# An antibody against an AraC family ligand binding domain

An arginine stood on a loop at the binding site, within reach of both chains of an antibody. It belonged to the target, an AraC family ligand binding domain-containing protein from Bacillota.

The target sequence: MQNYIFSNDFYKNIDLMVYTSGHEKCEPSHSYGPVVRTSYMFHYIHSGKGIYKCRDKTWHLKAGDMFLMIPQERIYYEADQDDPWEYSWIGLKGLKAEETIGRSTIFEDLVVHLPETSRIPRSFLACRLEE

The starting antibody Fv: VH: QVQLQESGPGLVKPSETLSLTCTVSGGSIKRGSLQWTWIRQSPGKGLEWIGHIKFTGNTYYNPSLKSRLTISIDTSKTQFSLKLSSVTAADTAIYYCVRDDPITDTAIWGQGTMVTVSS VL: DIQMTQSPSSLSASVGDRVTITCQASQDIANLFNWYQQKPGKAPKLLIYDATKLQTGVPSRFSGSGSGTDFTFTISSLQPEDIATYFCQHFDEDSQAFGGGTKVEIK

Predicted complex (target, then binder):
Amino acid sequence: MQNYIFSNDFYKNIDLMVYTSGHEKCEPSHSYGPVVRTSYMFHYIHSGKGIYKCRDKTWHLKAGDMFLMIPQERIYYEADQDDPWEYSWIGLKGLKAEETIGRSTIFEDLVVHLPETSRIPRSFLACRLEE
Amino acid sequence: QVQLQESGPGLVKPSETLSLTCTVSGGSIKRGSLQWTWIRQSPGKGLEWIGHIKFTGNTYYNPSLKSRLTISIDTSKTQFSLKLSSVTAADTAIYYCVRDDPITDTAIWGQGTMVTVSS
Amino acid sequence: DIQMTQSPSSLSASVGDRVTITCQASQDIANLFNWYQQKPGKAPKLLIYDATKLQTGVPSRFSGSGSGTDFTFTISSLQPEDIATYFCQHFDEDSQAFGGGTKVEIK
């Protein structure tokens, strides 16, 4: 896992602190979990497929999907064996992160689809290019 | 229908290597979510996690055993194995192999095999 | 290294009694926590996962509660077939730890 710090443009107006960010072209069946995290983590899928499990729900995700990992909630994820995903992640901290994310629909939904034309995927494309 | 069966010598001499194999039938071992686990049970220490392995070869060991421990997987034979070197009487236990599945929240246990360390 | 401290080590109760077993983790493990039942001569059987959730086929008299460091297992009305040793377990991607077990007997 790469761990480095840079600005997260898609949250500029919210004044959020990026704790960690990175990018990975996953190997087939690369998995992570079961674990709990201490920060909010967004993962954006650039290509490929995988699964995300949280709250006893399992999502089958693909390019354009973004999933949220919430502190102290058990997660598991796994890249597809045949078409493994490539993703970028951004970890967020701070009181403003908790207030903003806790009031958002993604706090309840955990998964959202973001077309490439939206501003948010462009910020994750910057993470991808650093690899 | 997935079944796990432990096999290996029931008696091992002190200072030698304990070697066990778990044979998996009725299912594939090529799922990234599955953890192929060794656990042992003795009257003095109860249940003790030894370690586990994913089919990709990633291994995770109990720190108290790590220096003597090798867990490996052979996907062509649908088997995973345990080697514990330099055994003593403290290693006498029932050894279980287990398939842990964090996606389905299930665990499938073998029947267990008794291993005695004695001269 | 997470240590699980389970109590009591044994208990004896009558059929119909409420039975409570506790387990304490040496650090916050959220809900990465299970309860197992082991009957004499058998391998352990998973009863409760994620601290509170019943495994398929487990009777509703069994329950679990807690998160973080303090966990409780309850049998609301003890039955003769519940004679067993019960174990708590912490697990995550890279480690597992078991409590010392609680032997439950009928008076």

All the structures and binding effects here came from computer prediction, and none from an experiment. HC and LC mark the antibody's heavy and light chains, each numbered sequentially, and residues without either label belong to the target.

That arginine, Arg74, lay near Lys53 and Asp56. The site also included a loop running from Gly33 to Val36, and strands carrying Ser29, Tyr76 and Glu78. Each mutant was made from the best design so far, the baseline, and compared with it.

## Around Arg74 and Pro34

The first mutant changed HC threonine 104 to asparagine and LC aspartate 50 to asparagine, and it was predicted to bind more weakly. Position 104, in CDR-H3, only grazed Lys53 with either side chain. LC Asp50, in CDR-L2, had formed a salt bridge with Arg74 while sitting near the like charge of Asp56. Asparagine removed that clash of charges but offered Arg74 only a neutral hydrogen bond, perhaps a poor trade. LC Asp28 also lost its hydrogen bond to Gln72.

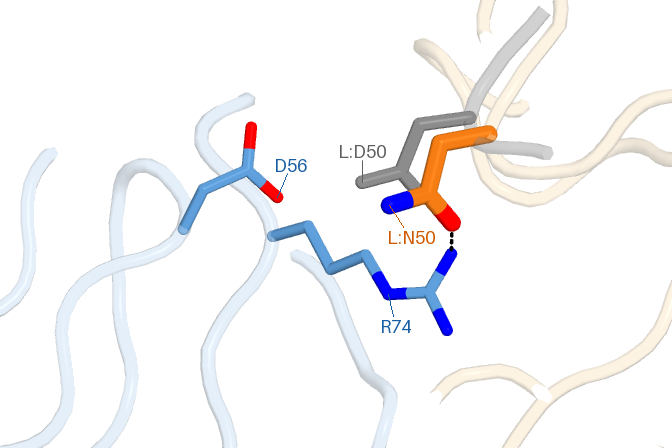
LC aspartate 50 to asparagine beside Asp56 and Arg74, with the old side chain in gray, the new one in orange and target residues in blue. Only one of the repeated predictions is pictured each time, with dashes for its possible hydrogen bonds; some don't hold up in repeat predictions, and the text doesn't count them.

Changing LC glutamate 93 to tyrosine was computed to be highly unfavorable. This CDR-L3 glutamate had rested against Tyr32 and Gly33 and hydrogen-bonded to the Gly33 backbone, while its own backbone bonded with that of Pro34. The mutant could not be placed reliably on the target, possibly because a bulky ring disturbed this close fit.

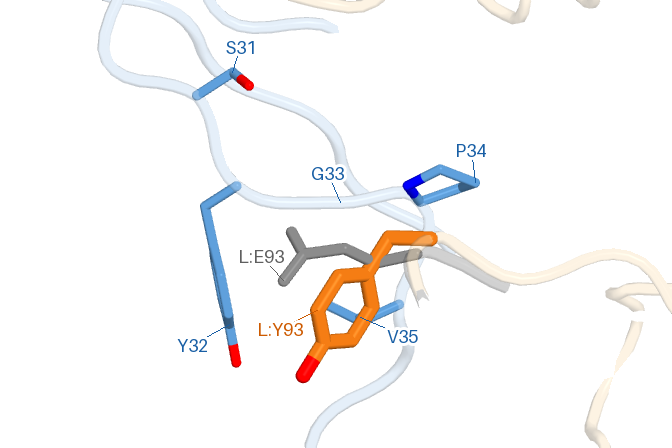
LC glutamate 93 to tyrosine, laid onto the earlier pose, with target residues Ser31 through Val35.

HC aspartate 105 to tyrosine, together with LC phenylalanine 91 to glutamate, ranked far lower. HC Asp105 had formed salt bridges with Lys53 and Arg74, and LC Phe91 had lain against Pro34. The pair removed a charge from a basic patch and put one beside a nonpolar ring. No dependable structure emerged, and either edit could have been responsible.

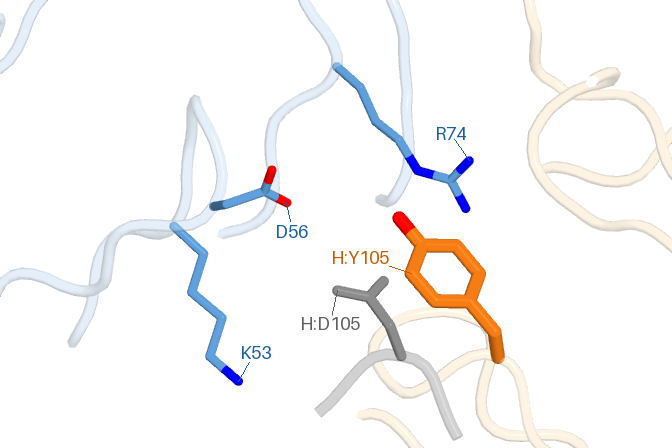
HC aspartate 105 to tyrosine, with Lys53, Asp56 and Arg74.

## The Ser29 side and the valine loop

HC glycine 32 to alanine was predicted to strengthen binding. The glycine, in CDR-H1, had only brushed Ser29, Ser31, Tyr76 and Glu78, whereas alanine settled against Ser29 and Glu78. Its methyl group probably filled a small gap, and may also have steadied the loop. This mutant became the baseline.

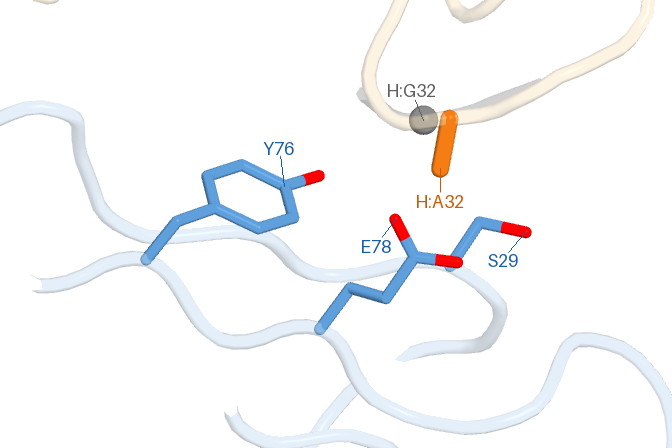
HC glycine 32 to alanine, with Ser29, Tyr76 and Glu78.

With HC lysine 30 changed to threonine, predicted binding was essentially unchanged. Although this position lay in the same loop, neither residue made lasting contact with the target. The baseline kept its lysine.

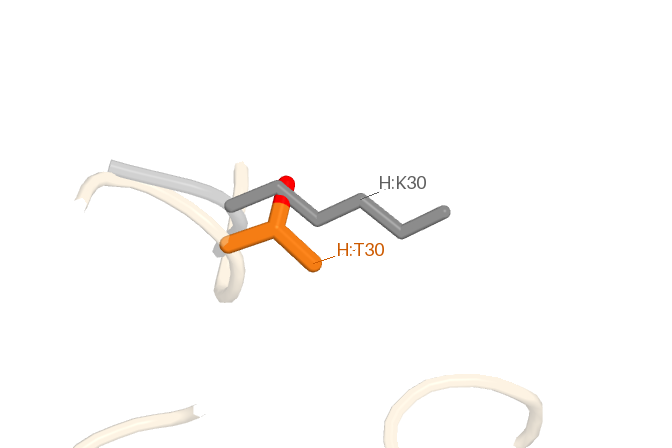
HC lysine 30 to threonine, with no target residue near enough to be drawn.

A mutant combining HC phenylalanine 55 to tyrosine with LC leucine 32 to glutamine was expected to be a much weaker binder. HC Phe55, in CDR-H2, had leaned on Ser29, and LC Leu32, in CDR-L1, had nestled among Pro34, Val35, Val36 and Arg74. A polar amide seemed ill suited to that largely hydrophobic spot, but the mutant's placement was uncertain and the tyrosine could not be ruled out as a cause.

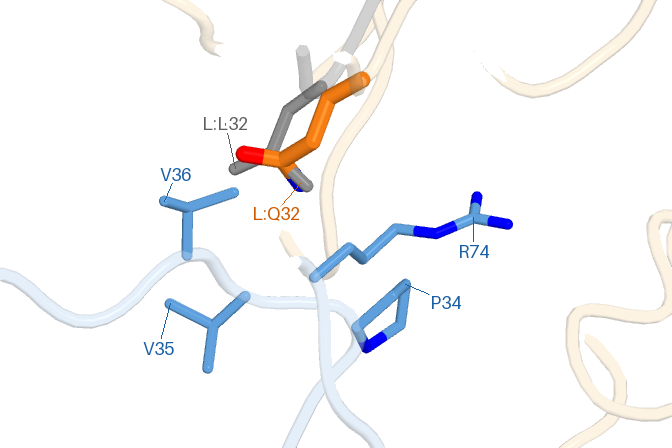
LC leucine 32 to glutamine, with Pro34, Val35, Val36 and Arg74.

## CDR-H3 and the Tyr76 surface

HC isoleucine 103 to lysine, paired with LC aspartate 50 to asparagine, was predicted to weaken binding greatly. The isoleucine had covered Ile51, Lys53 and Tyr76, with its backbone hydrogen-bonded to Lys53. Lysine would bring a positive charge close to Lys53, while the LC edit again gave up the salt bridge to Arg74. Both explanations remained inferences, since the model found no convincing arrangement.

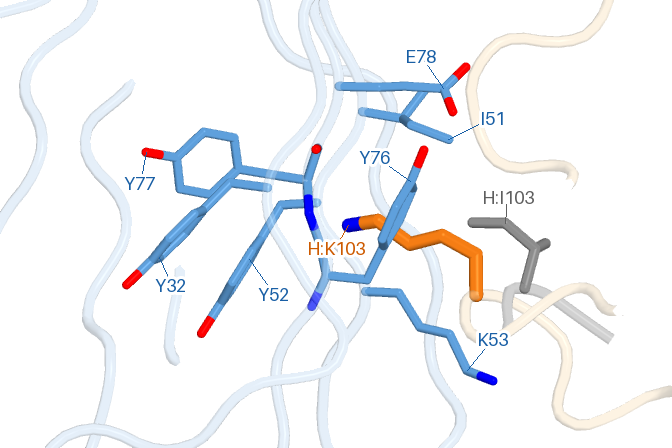
HC isoleucine 103 to lysine, laid onto the earlier pose, with nearby residues including Ile51, Lys53 and Tyr76.

The mutant carrying HC serine 33 to proline and HC aspartate 105 to glutamate ranked far below the baseline. HC Ser33 had touched Tyr76 and made backbone hydrogen bonds to Tyr76 and Glu78. Proline lacks a backbone NH and restricts the chain, so it may have broken this pairing. Glutamate kept the charge at 105, but its extra length might have misaligned the bridges to Lys53 and Arg74. There was no trustworthy complex to tell these effects apart.

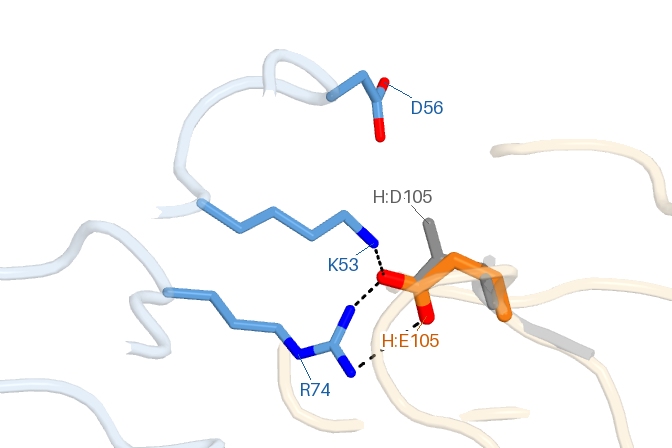
HC aspartate 105 to glutamate, with Lys53, Asp56 and Arg74.

Two edits, HC isoleucine 103 to tryptophan and LC leucine 32 to tryptophan, were together computed to be very unfavorable. The original side chains had fitted against the Tyr76 surface and the valine loop, respectively. Tryptophan is also hydrophobic but much larger, so crowding at either spot was plausible, though the mutant's position on the target stayed unresolved.

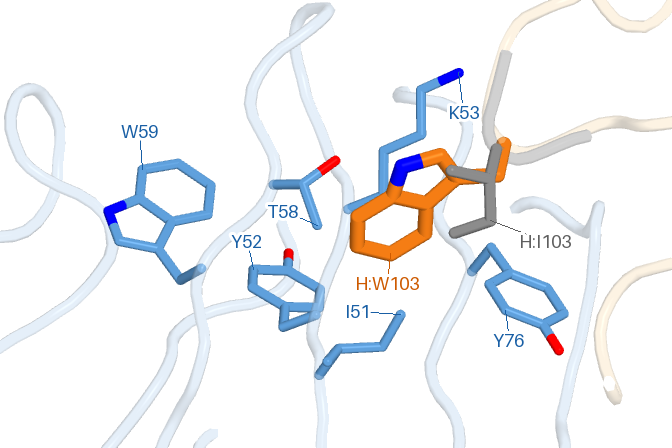
HC isoleucine 103 to tryptophan, laid onto the earlier pose, with nearby residues including Ile51, Lys53, Thr58 and Tyr76.

## From Pro34 out to Lys53 and Gln72

With HC glutamine 35 to phenylalanine and LC aspartate 92 to asparagine, the antibody was predicted to bind more tightly. The glutamine had only skimmed Gly33 and Pro34, but phenylalanine pressed against Pro34, and aromatic rings often pair well with proline. LC position 92 stayed at the fringe of Pro34. Elsewhere, LC Ala30 gained contact with Gln72 and HC Lys54 lost its hydrogen bond to Ser31. The new ring was an appealing explanation, although neither edit was tested alone. Both entered the baseline.

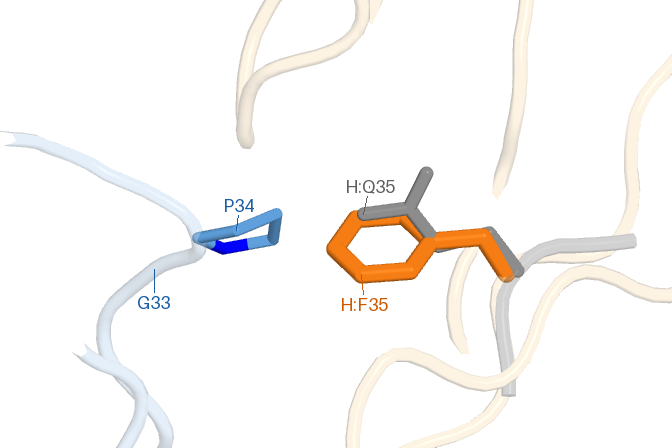
HC glutamine 35 to phenylalanine, with Gly33 and Pro34.

HC isoleucine 103 to glutamate was expected to give a weaker binder. Glutamate formed a salt bridge with Lys53, but the isoleucine's packing against Lys53 and Tyr76 disappeared, as did its backbone hydrogen bond. Backbone bonds from HC Ala32 to Tyr76, HC Ser33 to Glu78 and HC Pro102 to Lys53 went too, while new contacts formed at Ser29 and Ser31. Consistent with the lysine and tryptophan mutants, this suggested that a moderately sized nonpolar side chain helped seat the loop.

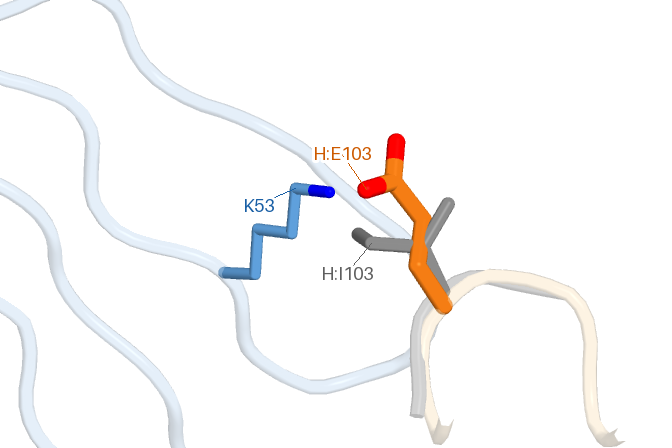
HC isoleucine 103 to glutamate beside Lys53, with the old binder laid onto the new pose.

Changing HC threonine 104 to alanine and LC aspartate 28 to lysine was predicted to weaken binding. Alanine gave up the threonine's faint contact with Lys53, and lysine no longer made the aspartate's hydrogen bond to Gln72. HC Ala32 and HC Lys54 gained bonds to Ser31, but the backbone bonds from HC Ala32 to Tyr76 and HC Ser33 to Glu78 were lost, along with the contact between HC Phe35 and Pro34. The antibody appeared to have shifted, for reasons the local contacts left unclear.

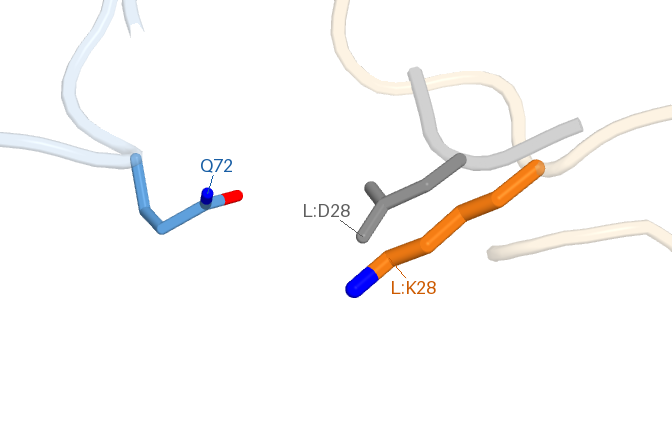
LC aspartate 28 to lysine, with Gln72.

## The flanks of Arg74 and the rim of the site

HC proline 102 to valine, made with LC asparagine 31 to isoleucine, ranked higher. Valine preserved the proline's contacts with Pro34 and Tyr76 and its backbone bonds to Lys53 and Arg74. The asparagine had hovered near Val36, Gln72 and Arg74, whereas isoleucine lay against Arg74, whose side chain offers a hydrocarbon stretch as well as a charge. HC Ile103 lost its side-chain contact with Lys53. The added packing may have helped, though the edits were not separated, and both were carried forward.

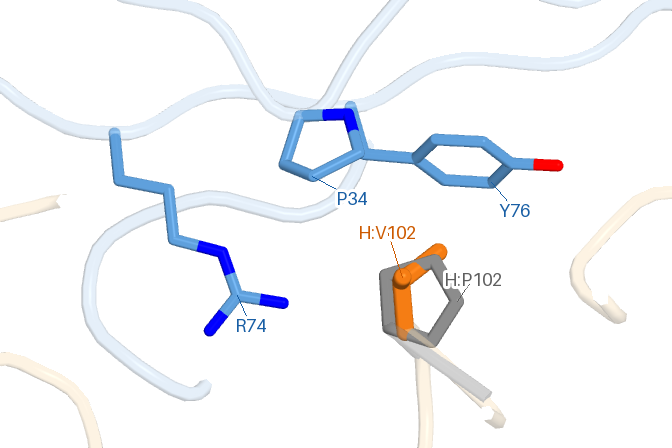
HC proline 102 to valine, with Pro34, Arg74 and Tyr76.

The combination of HC aspartate 105 to glutamine and LC lysine 53 to glutamate was computed to be unfavorable. Glutamine still touched target Lys53 and Arg74 but could not form salt bridges. On the LC, a salt bridge with Asp56 turned into a meeting of like charges. HC Val102 also lost its backbone bond to target Lys53. Poorer charge matching probably outweighed the contacts regained by HC Lys54 and HC Ile103.

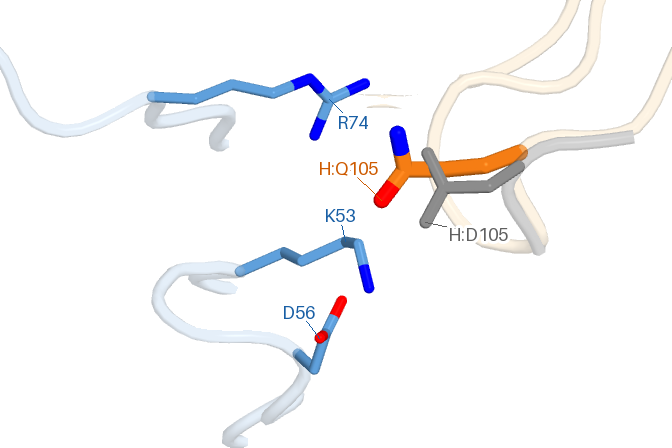
HC aspartate 105 to glutamine, with the target's Lys53, Asp56 and Arg74.

A mutant with HC phenylalanine 55 to arginine and LC phenylalanine 91 to valine was predicted to bind more weakly. Arginine exchanged packing against Ser29 for hydrogen bonds to Ser29 and Gln81, while the smaller valine no longer reached Pro34 consistently. HC Lys54 and HC Ile103 again recovered contacts, but HC Ala32 slipped off Ser29 and HC Val102 lost its backbone bond to Arg74. The gains apparently did not repay the lost packing.

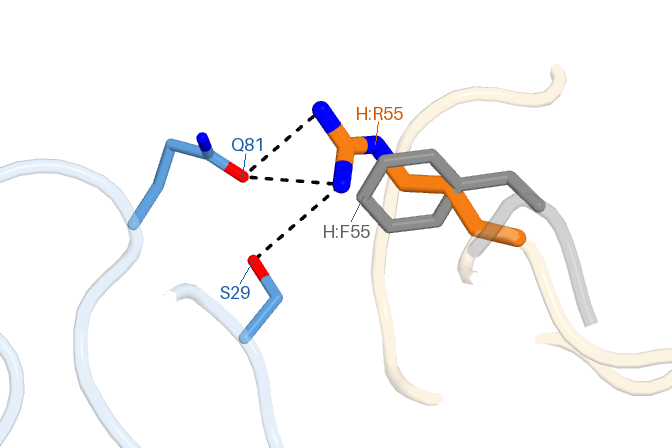
HC phenylalanine 55 to arginine, with Ser29 and Gln81.

## The assembled interface

The best design carried HC Ala32, Phe35 and Val102 with LC Ile31 and Asn92. It ranked far higher than the start, and its interface was modelled with confidence.

Its sequence: VH: QVQLQESGPGLVKPSETLSLTCTVSGGSIKRASLFWTWIRQSPGKGLEWIGHIKFTGNTYYNPSLKSRLTISIDTSKTQFSLKLSSVTAADTAIYYCVRDDVITDTAIWGQGTMVTVSS VL: DIQMTQSPSSLSASVGDRVTITCQASQDIAILFNWYQQKPGKAPKLLIYDATKLQTGVPSRFSGSGSGTDFTFTISSLQPEDIATYFCQHFNEDSQAFGGGTKVEIK

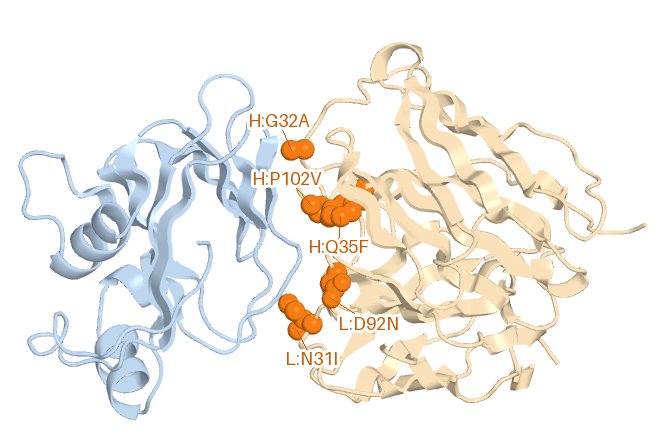
The final complex, with the target in pale blue, the antibody in pale orange and the side chains that differ from the start as orange spheres.

The predictions favored nonpolar cover for Pro34 and the neighboring valines, supplied by phenylalanines at HC 35 and LC 91, valine at HC 102 and leucine at LC 32. They favored alanine at HC 32 and phenylalanine at HC 55 near Ser29, and isoleucines at HC 103 against Tyr76 and LC 31 against Arg74. Among polar contacts, they favored keeping aspartates at HC 105 and LC 50 for the basic patch, lysine at LC 53 for Asp56, aspartate at LC 28 for Gln72, and the backbone bonds made by HC Ser33 and LC Glu93.

The clearest edits to avoid, each tested alone, were tyrosine at LC 93 and glutamate at HC 103. With less certainty, because the edits came in pairs, the predictions also argued against removing salt bridges, putting proline at HC 33, or placing polar or oversized side chains in the snug hydrophobic positions.